# Side-chain replacements in a minibinder against a Snodgrassella Rhs protein

The target is the type IV secretion protein Rhs from Snodgrassella, possibly represented here by a single domain. Its site combines loops and short helical stretches, with hydrophobic and aromatic side chains alongside a few basic ones. The binder is a 68-residue minibinder with three helices.

Target sequence: MTTKKGESRLLTPGEITMVTSLFKTAITVTSVRVYNDTCLPFQSKFGYAVTPRGAIYWPEGKFKEDYSIEIIRYMHWFMHEMTHVWQYQMGMCVICRGLISFAVEYEYDLENGNLLSEYGMEQQASIIADYYILNRFGFDAWHGLTKHKYKGHNFNNKQLGKDFWLKIYQKTLHLFLKNPKDNKALFK

Starting binder sequence: SRLRRLLRRAIEALYRAIRENPGDNEIIDRAFDRFVEAAHAIDGLVAGDPELREEFYRIFREEALKYA

Modelled complex:
């Protein structure tokens, strides 16, 4: 089935599998709409997806009928936006920071003992999407996608591999991985 | 400038609704819808002038950043 410009669709079975592998039942997946359209007039100019009210709006040329069969970069972007869906469904005001998402901090350092709830909205989405890539596709995919975002001391230590980095993310994501419905997985 | 004043008013109205109605997603969602309408209306005023549209995008970014 083809989603025309200006229309929306529900999540595909493959997309639901991706989402539930990480968010479990914390996202009501049957209510999520994905738009082959922008929400804001400058969205395509800046190249950003926008996820107001838990629905994803893609910039010109970036909408896909099924992100679960796309290249890793699109899977990563989709999971980033699905984290904003999670944030919204958990009660976070995604709109409050969405207008400035092009200017807010995406860079993060996990080597400080902080839980996910200590990070900003866009950092949280980056952390979760980056973890998904590391866990599913391994170190090389993860390292390439995160080299300009991750600012922790150990990033360039060549002796550290997938298992070290999984533990780092799993410490930060401890409450989220235990129960993504837990309010403390997202909020301080 | 007139673009800056129009954009400032639209952005300020959204963030005022956010500030005055914390935790009320229905009110904030409606304020967002009004903002979207205002943003498209302003974009429509500059649609025929590429340089003015670039100025619109630049000013929008600058004014939105005040709420960072």
């Amino acid at each position: 089935m083809t989603t025309k410009k200006g229309e929306s669709r529900l999540l595909t079975p493959g997309e639901i599998t991706m989402v539930t592998s990480l968010f479990k039942t914390a996202i009501t997946v049957t209510s999520v709409r994905v738009y082959n359209d922008t929400c804001l007039p400058f969205q395509s100019k800046f190249g950003y997806a926008v996820t107001p009210r838990g629905a994803i709006y893609w910039p010109e040329g970036k909408f896909k009928e099924d992100y679960s069969i796309e290249i890793i970069r699109y899977m990563h972007w989709f999971m980033h936006e699905m984290t904003h869906v999670w944030q919204y469904q958990m009660g976070m005001c995604v709109i409050c920071r969405g207008l400035i998402s092009f200017a807010v901090e995406y860079e993060y350092d996990l080597e400080n003992g902080n839980l996910l709830s200590e990070y900003g909205m866009e950092q949280q989405a980056s952390i979760i999407a980056d973890y998904y890539i590391l866990n599913r596709f391994g170190f090389d995919a993860w390292h390439g996608l995160t080299k300009h975002k991750y600012k922790g001391h150990n990033f360039n230590n060549k002796q550290l591999g997938k298992d070290f980095w999984l533990k780092i993310y799993q410490k930060t994501l401890h409450l989220f991985l235990k129960n993504p419905k837990d309010n403390k997985a997202l909020f301080k | 400038s007139r673009l800056r004043r129009l954009l400032r008013r639209a952005i300020e109205a959204l963030y005022r609704a956010i500030r005055e109605n914390p935790g009320d997603n229905e009110i904030i969602d409606r304020a967002f819808d009004r903002f979207v309408e205002a943003a498209h209306a302003i974009d429509g005023l500059v649609a025929g002038d590429p340089e003015l549209r670039e100025e619109f995008y630049r000013i929008f970014r600058e004014e939105a950043l005040k709420y960072a």

All structures and outcomes described here are computed, and none is measured. Each variant is built from, and compared with, the best design so far, called the incumbent. Replacements always refer to the binder.

## 1. Asp29Tyr/Gly44Ala

Benchmarked against the starting design, the Asp29Tyr/Gly44Ala variant ranks higher for predicted binding. In binder helix 2, Asp29 lies against target Arg53 and hydrogen-bonds to target Tyr88. Tyrosine touches both, reaches target Ile95, and forms backbone hydrogen bonds involving target Arg53 and Val94. Position 44 makes no lasting contact, although alanine generally stabilizes a helix better than glycine. Either replacement could be responsible, and both are carried forward.

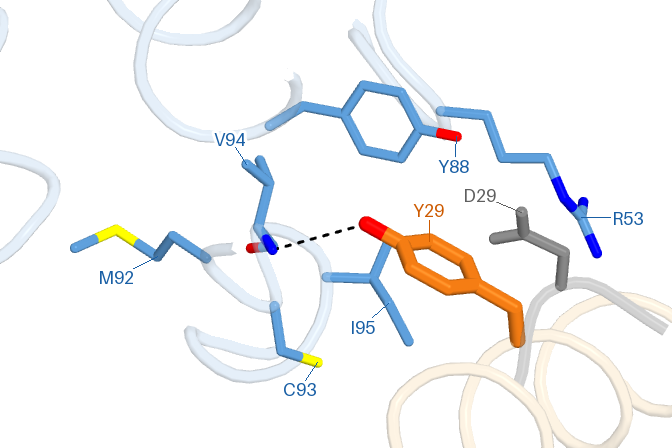
Asp29Tyr near target Arg53, Tyr88, Val94 and Ile95, with the old side chain gray, the new one orange and target residues blue. Only one of the repeated predictions is pictured each time, with dashes for its possible hydrogen bonds; the text goes by what most predictions agree on, which may be fewer bonds.

## 2. Ile28Pro/Tyr29Glu/Tyr57Glu

Ile28Pro/Tyr29Glu/Tyr57Glu is expected to leave the binder holding the target less tightly. Proline keeps target Cys96 but loses Cys93 and Ile95, and may distort helix 2. Binder Glu29 trades target Tyr88 and Val94 for a salt bridge with target Arg53. In helix 3, Glu57 pairs with target Lys45 while binder Glu54 stops doing so. The new charge pairs apparently do not offset the losses, and the incumbent stays.

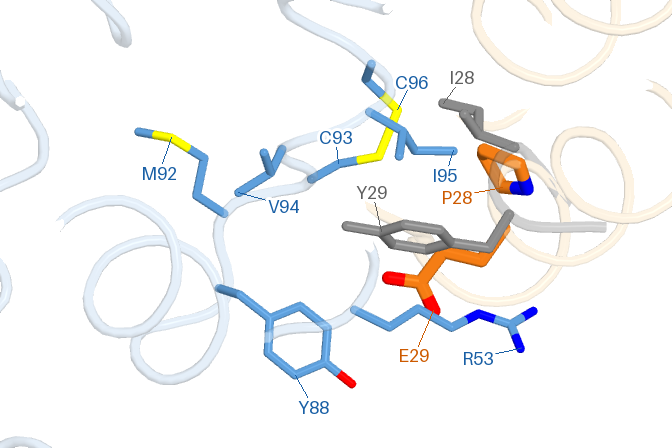
Tyr29Glu and Ile28Pro beside target Arg53, Tyr88, Cys93, Ile95 and Cys96.

## 3. Tyr15Phe/Phe60Leu

Following Tyr15Phe/Phe60Leu, the modelled complex is far less stable. In helix 1, Phe15 retains tyrosine's contact with target Leu99 and adds Ile100. In helix 3, Phe60 spans target Phe42 and Leu99, whereas leucine reaches only Phe42. Binder Phe56 also loses target Pro41. A gap in the hydrophobic packing is a plausible cause, but the missing tyrosine hydroxyl cannot be excluded. Neither replacement is kept.

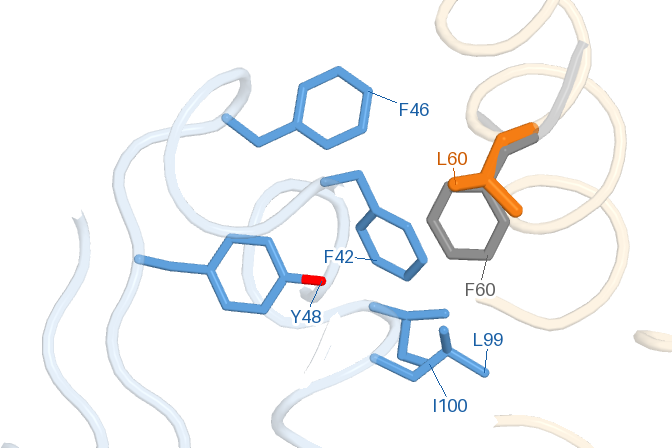
Phe60Leu among target Phe42, Phe46, Leu99 and Ile100.

## 4. Asn25Pro/Phe32Trp/Ala39Met

Incorporating Asn25Pro/Phe32Trp/Ala39Met is predicted to boost affinity. All three positions lie in helix 2. Tryptophan preserves the phenylalanine's contacts with target Cys39, Pro52 and Ile95, and its larger ring extends to Leu40 and Val50. Methionine adds target Leu40 and Phe42 to alanine's contact with Pro41. Proline gives up the asparagine's hydrogen bond to the target Gly91 backbone and its contact with Cys93. Broader nonpolar burial seems to outweigh that loss, and this variant becomes the incumbent.

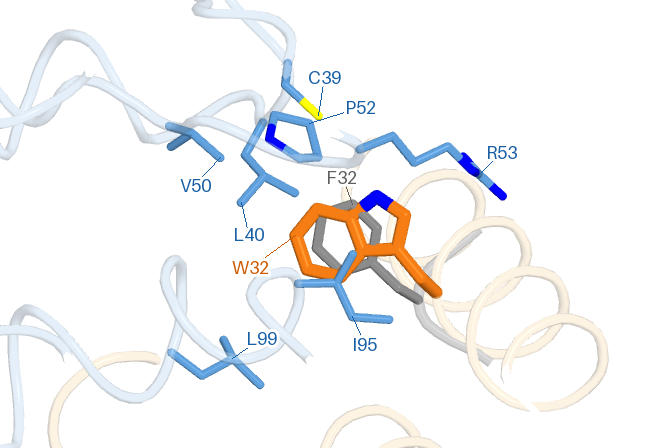
Phe32Trp with target Cys39, Leu40, Val50, Pro52 and Ile95.

## 5. Trp32Phe

Benchmarked against the incumbent, the Trp32Phe variant ranks lower for computed binding. The smaller ring withdraws from target Leu40 and Val50, and binder Phe60 loses target Phe46. This lone reversal isolates a benefit of tryptophan, probably because it fills the hydrophobic pocket more completely. Trp32 stays.

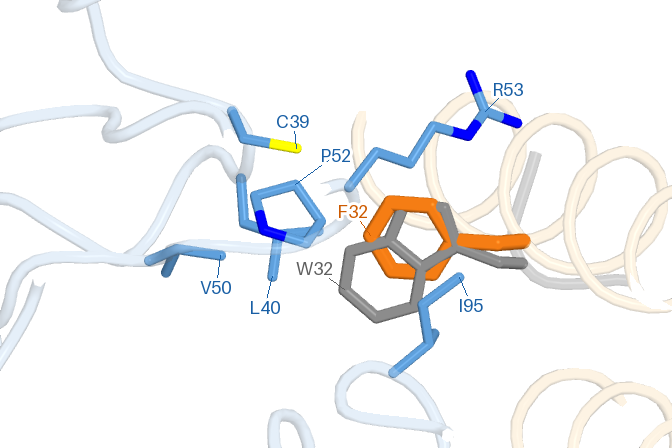
Trp32Phe with target Cys39, Leu40, Val50, Pro52 and Ile95.

## 6. Asp33Ala/Ala68Val

In the model, Asp33Ala/Ala68Val leaves the binder gripping the target far less tightly. Alanine in helix 2 removes the salt bridge from binder Asp33 to target Arg53, and the backbone hydrogen bond between binder Tyr29 and that arginine also disappears. At the binder's C-terminus, Ala68 only grazes target Ala103, while valine rests against Val104. Leaving the arginine without these polar partners is the likelier cause, though it is not tested alone. The variant is discarded.

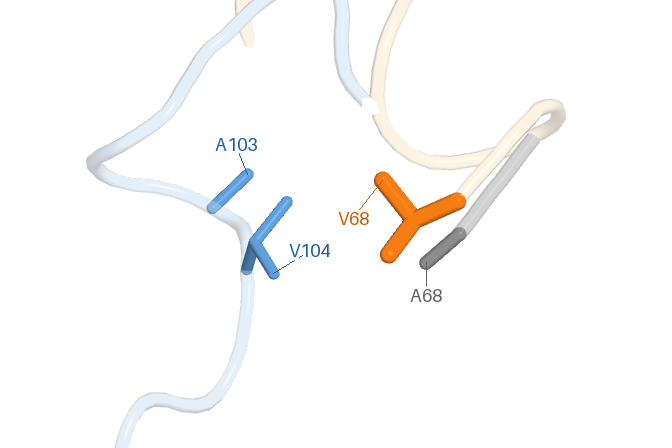
Ala68Val beside target Ala103 and Val104.

## 7. Leu14Phe

Following Leu14Phe, the complex is predicted to be more stable. Leucine in helix 1 touches target Leu99, and phenylalanine bridges Leu99 and Ile95. Binder Tyr29 also gains target Pro52. The broader ring probably covers more of this nonpolar patch, and Phe14 is carried forward.

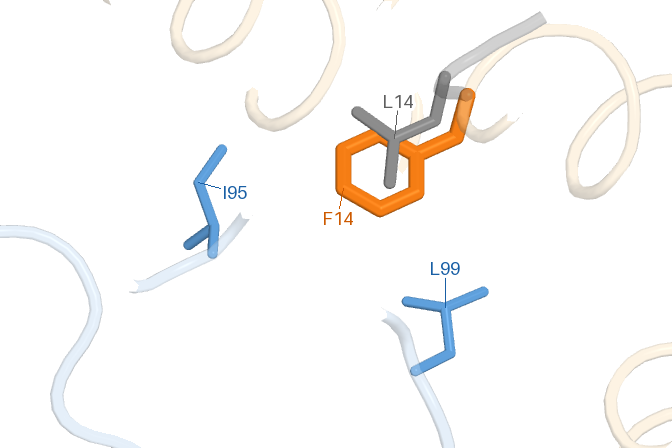
Leu14Phe against target Ile95 and Leu99.

## 8. Ile18Val/Ile28Arg/Trp32Phe

Incorporating Ile18Val/Ile28Arg/Trp32Phe reduces predicted affinity. Valine in helix 1 maintains the contact with target Cys96. Arginine still reaches target Cys93 and Cys96 but loses Ile95, and brings a charge to a nonpolar surface. Phe32 relinquishes target Leu40, Val50 and Leu99, while binder Ile11 and Tyr15 lose contacts around target Gly98 and Leu99. Because Trp32Phe is unfavorable alone, the arginine's share is uncertain. The incumbent is unchanged.

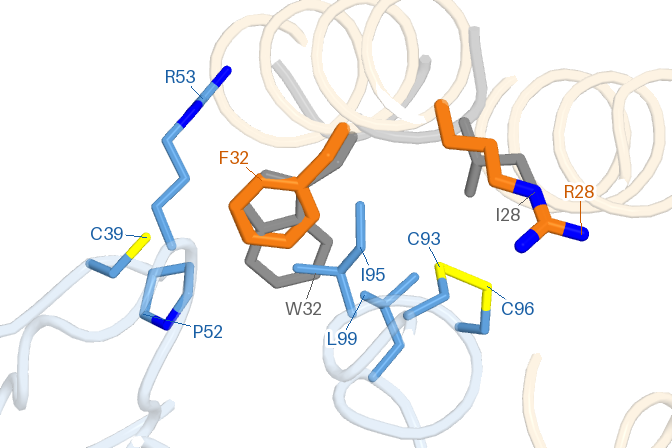
Trp32Phe and Ile28Arg near target Cys39, Pro52, Cys93, Ile95 and Cys96.

## 9. Ile18Val

Benchmarked against the incumbent, the Ile18Val variant ranks about equally for predicted binding. Both branched side chains touch target Cys96, so isoleucine's extra carbon appears dispensable. Binder Phe35 gains target Phe42 without evident benefit. This suggests that valine contributes little to the decline in variant 8. Ile18 is retained.

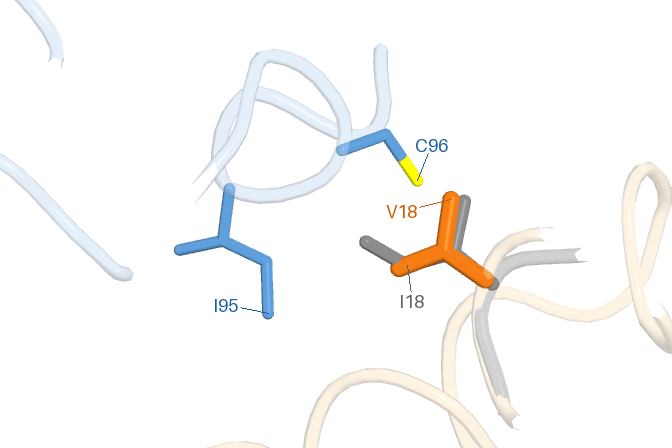
Ile18Val next to target Ile95 and Cys96.

## 10. Arg53Val

Arg53Val is expected to leave the binder attached less tightly. This arginine belongs to binder helix 3 and is distinct from target Arg53. Neither it nor valine makes a persistent target contact, and although binder Tyr29 loses target Pro52, the contacts offer little explanation. Valine's weaker preference for helices may play a part. The arginine stays.

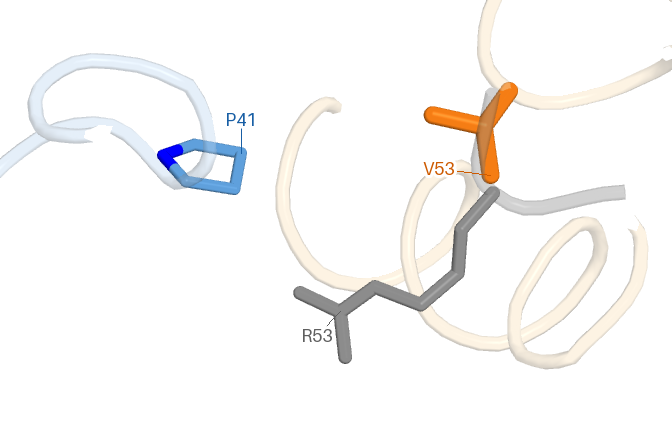
Binder Arg53Val, shown with target Pro41.

## 11. Tyr29Asp

Following Tyr29Asp, the modelled complex is about equally stable. Aspartate gives up the ring's contacts with target Pro52, Tyr88 and Ile95, and binder Trp32 loses target Leu40. However, it keeps the backbone hydrogen bond to target Arg53 and adds a salt bridge to it. Charge pairing can apparently substitute for aromatic packing here, which cautions against crediting tyrosine alone for variant 1. The incumbent keeps Tyr29.

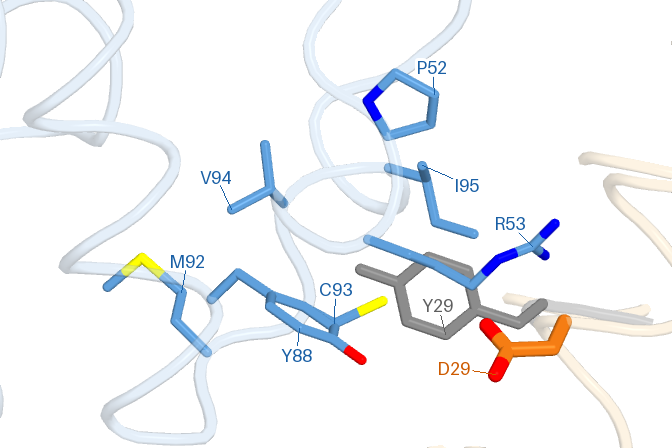
Tyr29Asp among target Pro52, Arg53, Tyr88 and Ile95.

## 12. Ile18Tyr

Incorporating Ile18Tyr is predicted to reduce affinity sharply. Tyrosine adds target Cys93 to the existing contact with Cys96, but its neighbors in helix 1 rearrange. Binder Ile11 loses target Leu99, while binder Tyr15 leaves Gly98 and shifts its hydrogen bond from the target backbone at Leu99 to that at Cys96. Since valine is tolerated, the ring is probably too bulky and displaces the helix. It is not adopted.

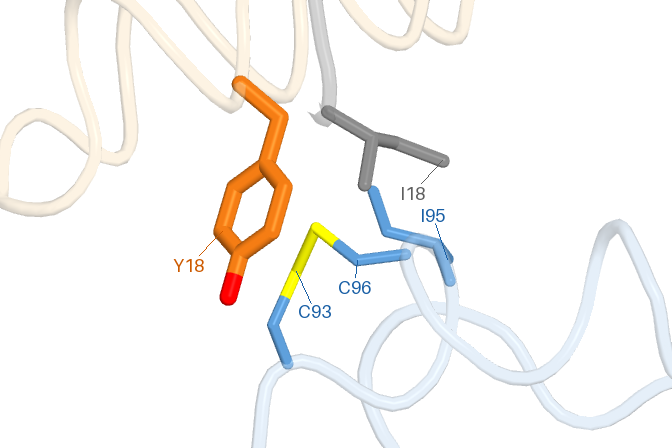
Ile18Tyr beside target Cys93, Ile95 and Cys96.

## 13. Phe60Arg/Arg61His

Benchmarked against the incumbent, the Phe60Arg/Arg61His variant ranks far lower for computed binding. Binder Phe60 sits among target Phe42, Phe46, Leu99 and Ile100, and arginine retains only Phe42. At position 61, a marginal contact with target Phe46 gives way to histidine's contact with Phe102. Binder Ile11 and Tyr15 again lose contacts around target Leu99. A charge in this hydrophobic cluster is the likely liability, although the replacements are not separated. Both are dropped.

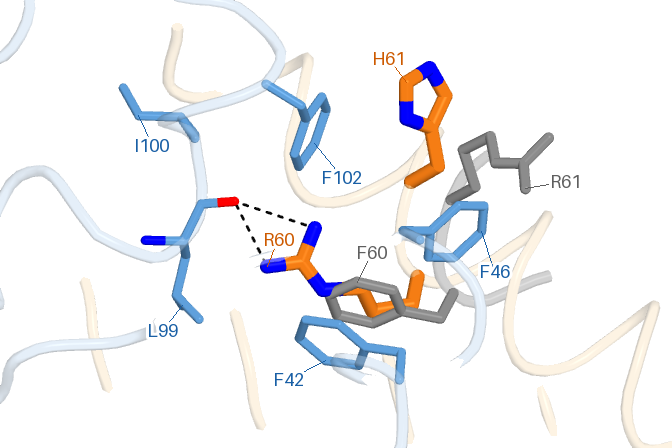
Phe60Arg and Arg61His with target Phe42, Phe46, Leu99, Ile100 and Phe102.

## 14. Trp32Phe/Asp43Lys

According to the model, Trp32Phe/Asp43Lys leaves the binder holding the target less tightly. Phenylalanine keeps target Leu40 this time but misses Val50 and Leu99, and binder Met39 loses target Leu40. In helix 2, lysine touches target Pro41 just as aspartate does. The smaller ring could account for the result, so little can be inferred about the charge reversal. The incumbent stands.

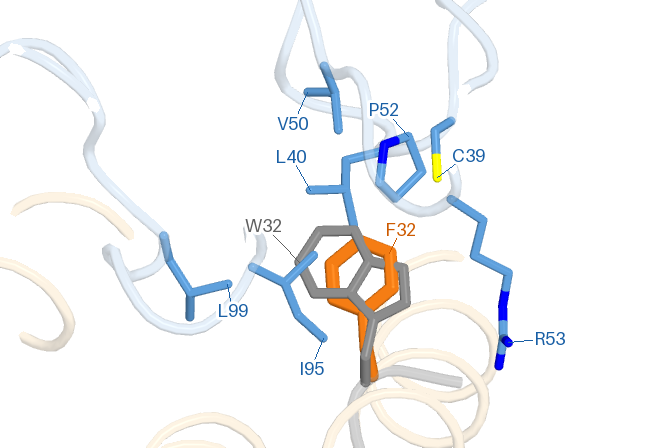
Trp32Phe near target Cys39, Leu40, Val50, Pro52, Ile95 and Leu99.

## 15. Tyr29Phe/Phe56His/Leu65Val

Following Tyr29Phe/Phe56His/Leu65Val, the complex is computed to be less stable. Phe29 still meets target Arg53, Tyr88 and Ile95 but, lacking a hydroxyl, loses the hydrogen bond to the Pro52 backbone. In helix 3, the more polar His56 abandons target Pro41 and Phe42, and the shorter Val65 only brushes target Ile100. Each replacement thins the interface, so none can be singled out, and none is kept.

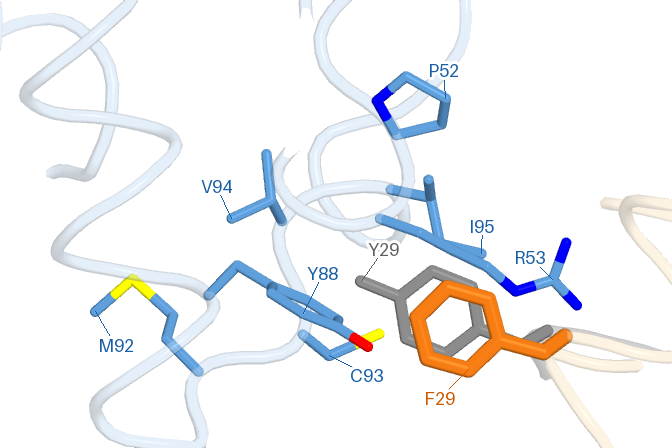
Tyr29Phe among target Pro52, Arg53, Tyr88 and Ile95.

## 16. Phe35Tyr/Phe56Tyr/Phe60Leu

Incorporating Phe35Tyr/Phe56Tyr/Phe60Leu lowers expected affinity. Tyr35 in helix 2 preserves the contacts with target Leu40 and Leu99, but Tyr56 only skims target Pro41 and Phe42. Leu60 holds target Phe42 and Phe46 while losing Leu99 and Ile100. As in variants 3 and 13, removing the ring at position 60 breaks its link to target Leu99, and added hydroxyls may also suit this nonpolar surface poorly. The incumbent remains.

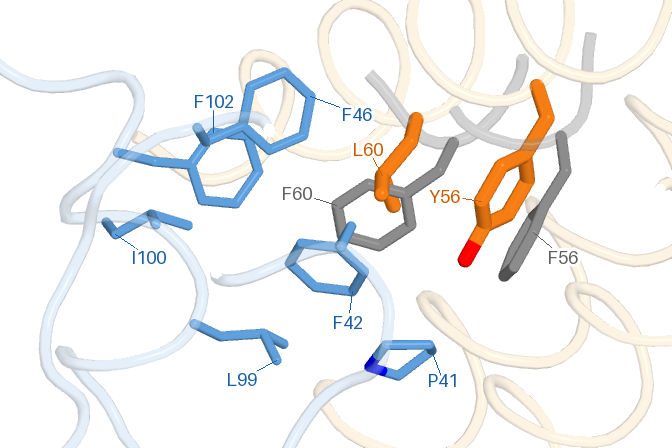
Phe60Leu and Phe56Tyr with target Pro41, Phe42, Phe46, Leu99 and Ile100.

## 17. Pro25Asn/Met39Ala/Ala64Ser

Benchmarked against the incumbent, the Pro25Asn/Met39Ala/Ala64Ser variant ranks higher for predicted binding. Unlike proline, asparagine hydrogen-bonds to the target Gly91 backbone and touches Cys93. Ala39 loses target Leu40 but keeps Pro41 and Phe42, and Ser64 in helix 3 meets target Ile100 as alanine does. Binder Phe14 and Phe35 gain target Gly98 and Phe42, respectively. The restored hydrogen bond is a plausible contributor, though it is not isolated. All three replacements are kept, leaving Trp32 as the only survivor from variant 4.

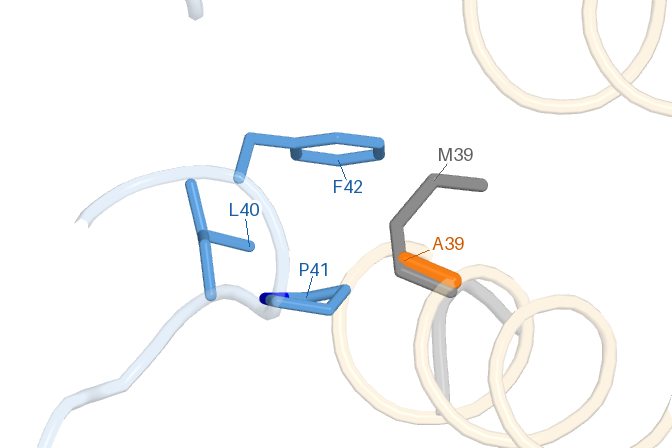
Met39Ala beside target Leu40, Pro41 and Phe42.

## The resulting design and the target's preferences

Variant 17 is the best design overall. It differs from the start by Leu14Phe/Asp29Tyr/Phe32Trp/Gly44Ala/Ala64Ser, is predicted to bind far better, and has a confidently modelled interface.

Final binder sequence: SRLRRLLRRAIEAFYRAIRENPGDNEIIYRAWDRFVEAAHAIDALVAGDPELREEFYRIFREESLKYA

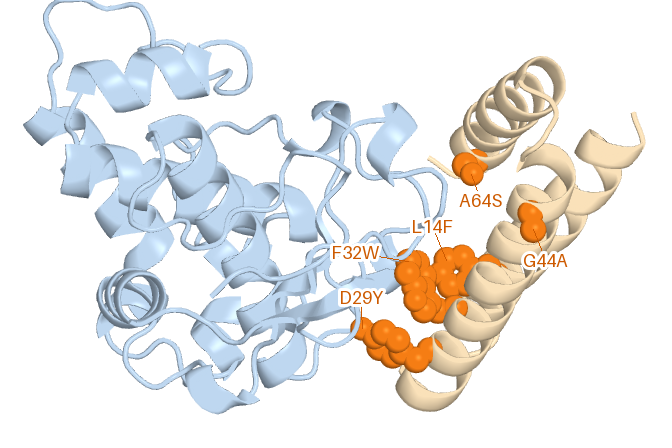
The final complex, with the target pale blue, the binder pale orange and side chains that differ from the start as orange spheres.

The predictions favor large aromatic side chains over the target's hydrophobic center. The clearest evidence is for binder Trp32, which spans the pocket from target Leu40 and Val50 to Ile95 and Leu99, and binder Phe14, which covers target Ile95 and Leu99. Binder Phe56 and Phe60 against target Phe42, and Ile28 against target Ile95, also appear worth keeping, although they are only replaced in combinations. Position 18 needs a compact nonpolar residue such as isoleucine or valine, and alanine suffices at position 39.

Around this center, the favored design pairs binder Asp33 with target Arg53, and places binder Tyr15 and Asn25 where they can hydrogen-bond to the target backbone. Position 29 accepts tyrosine or aspartate. The predictions argue against a bulky ring at binder position 18, a smaller ring at 32 and valine at 53, and more tentatively against losing Asp33 or putting smaller or charged side chains at 28 and 60.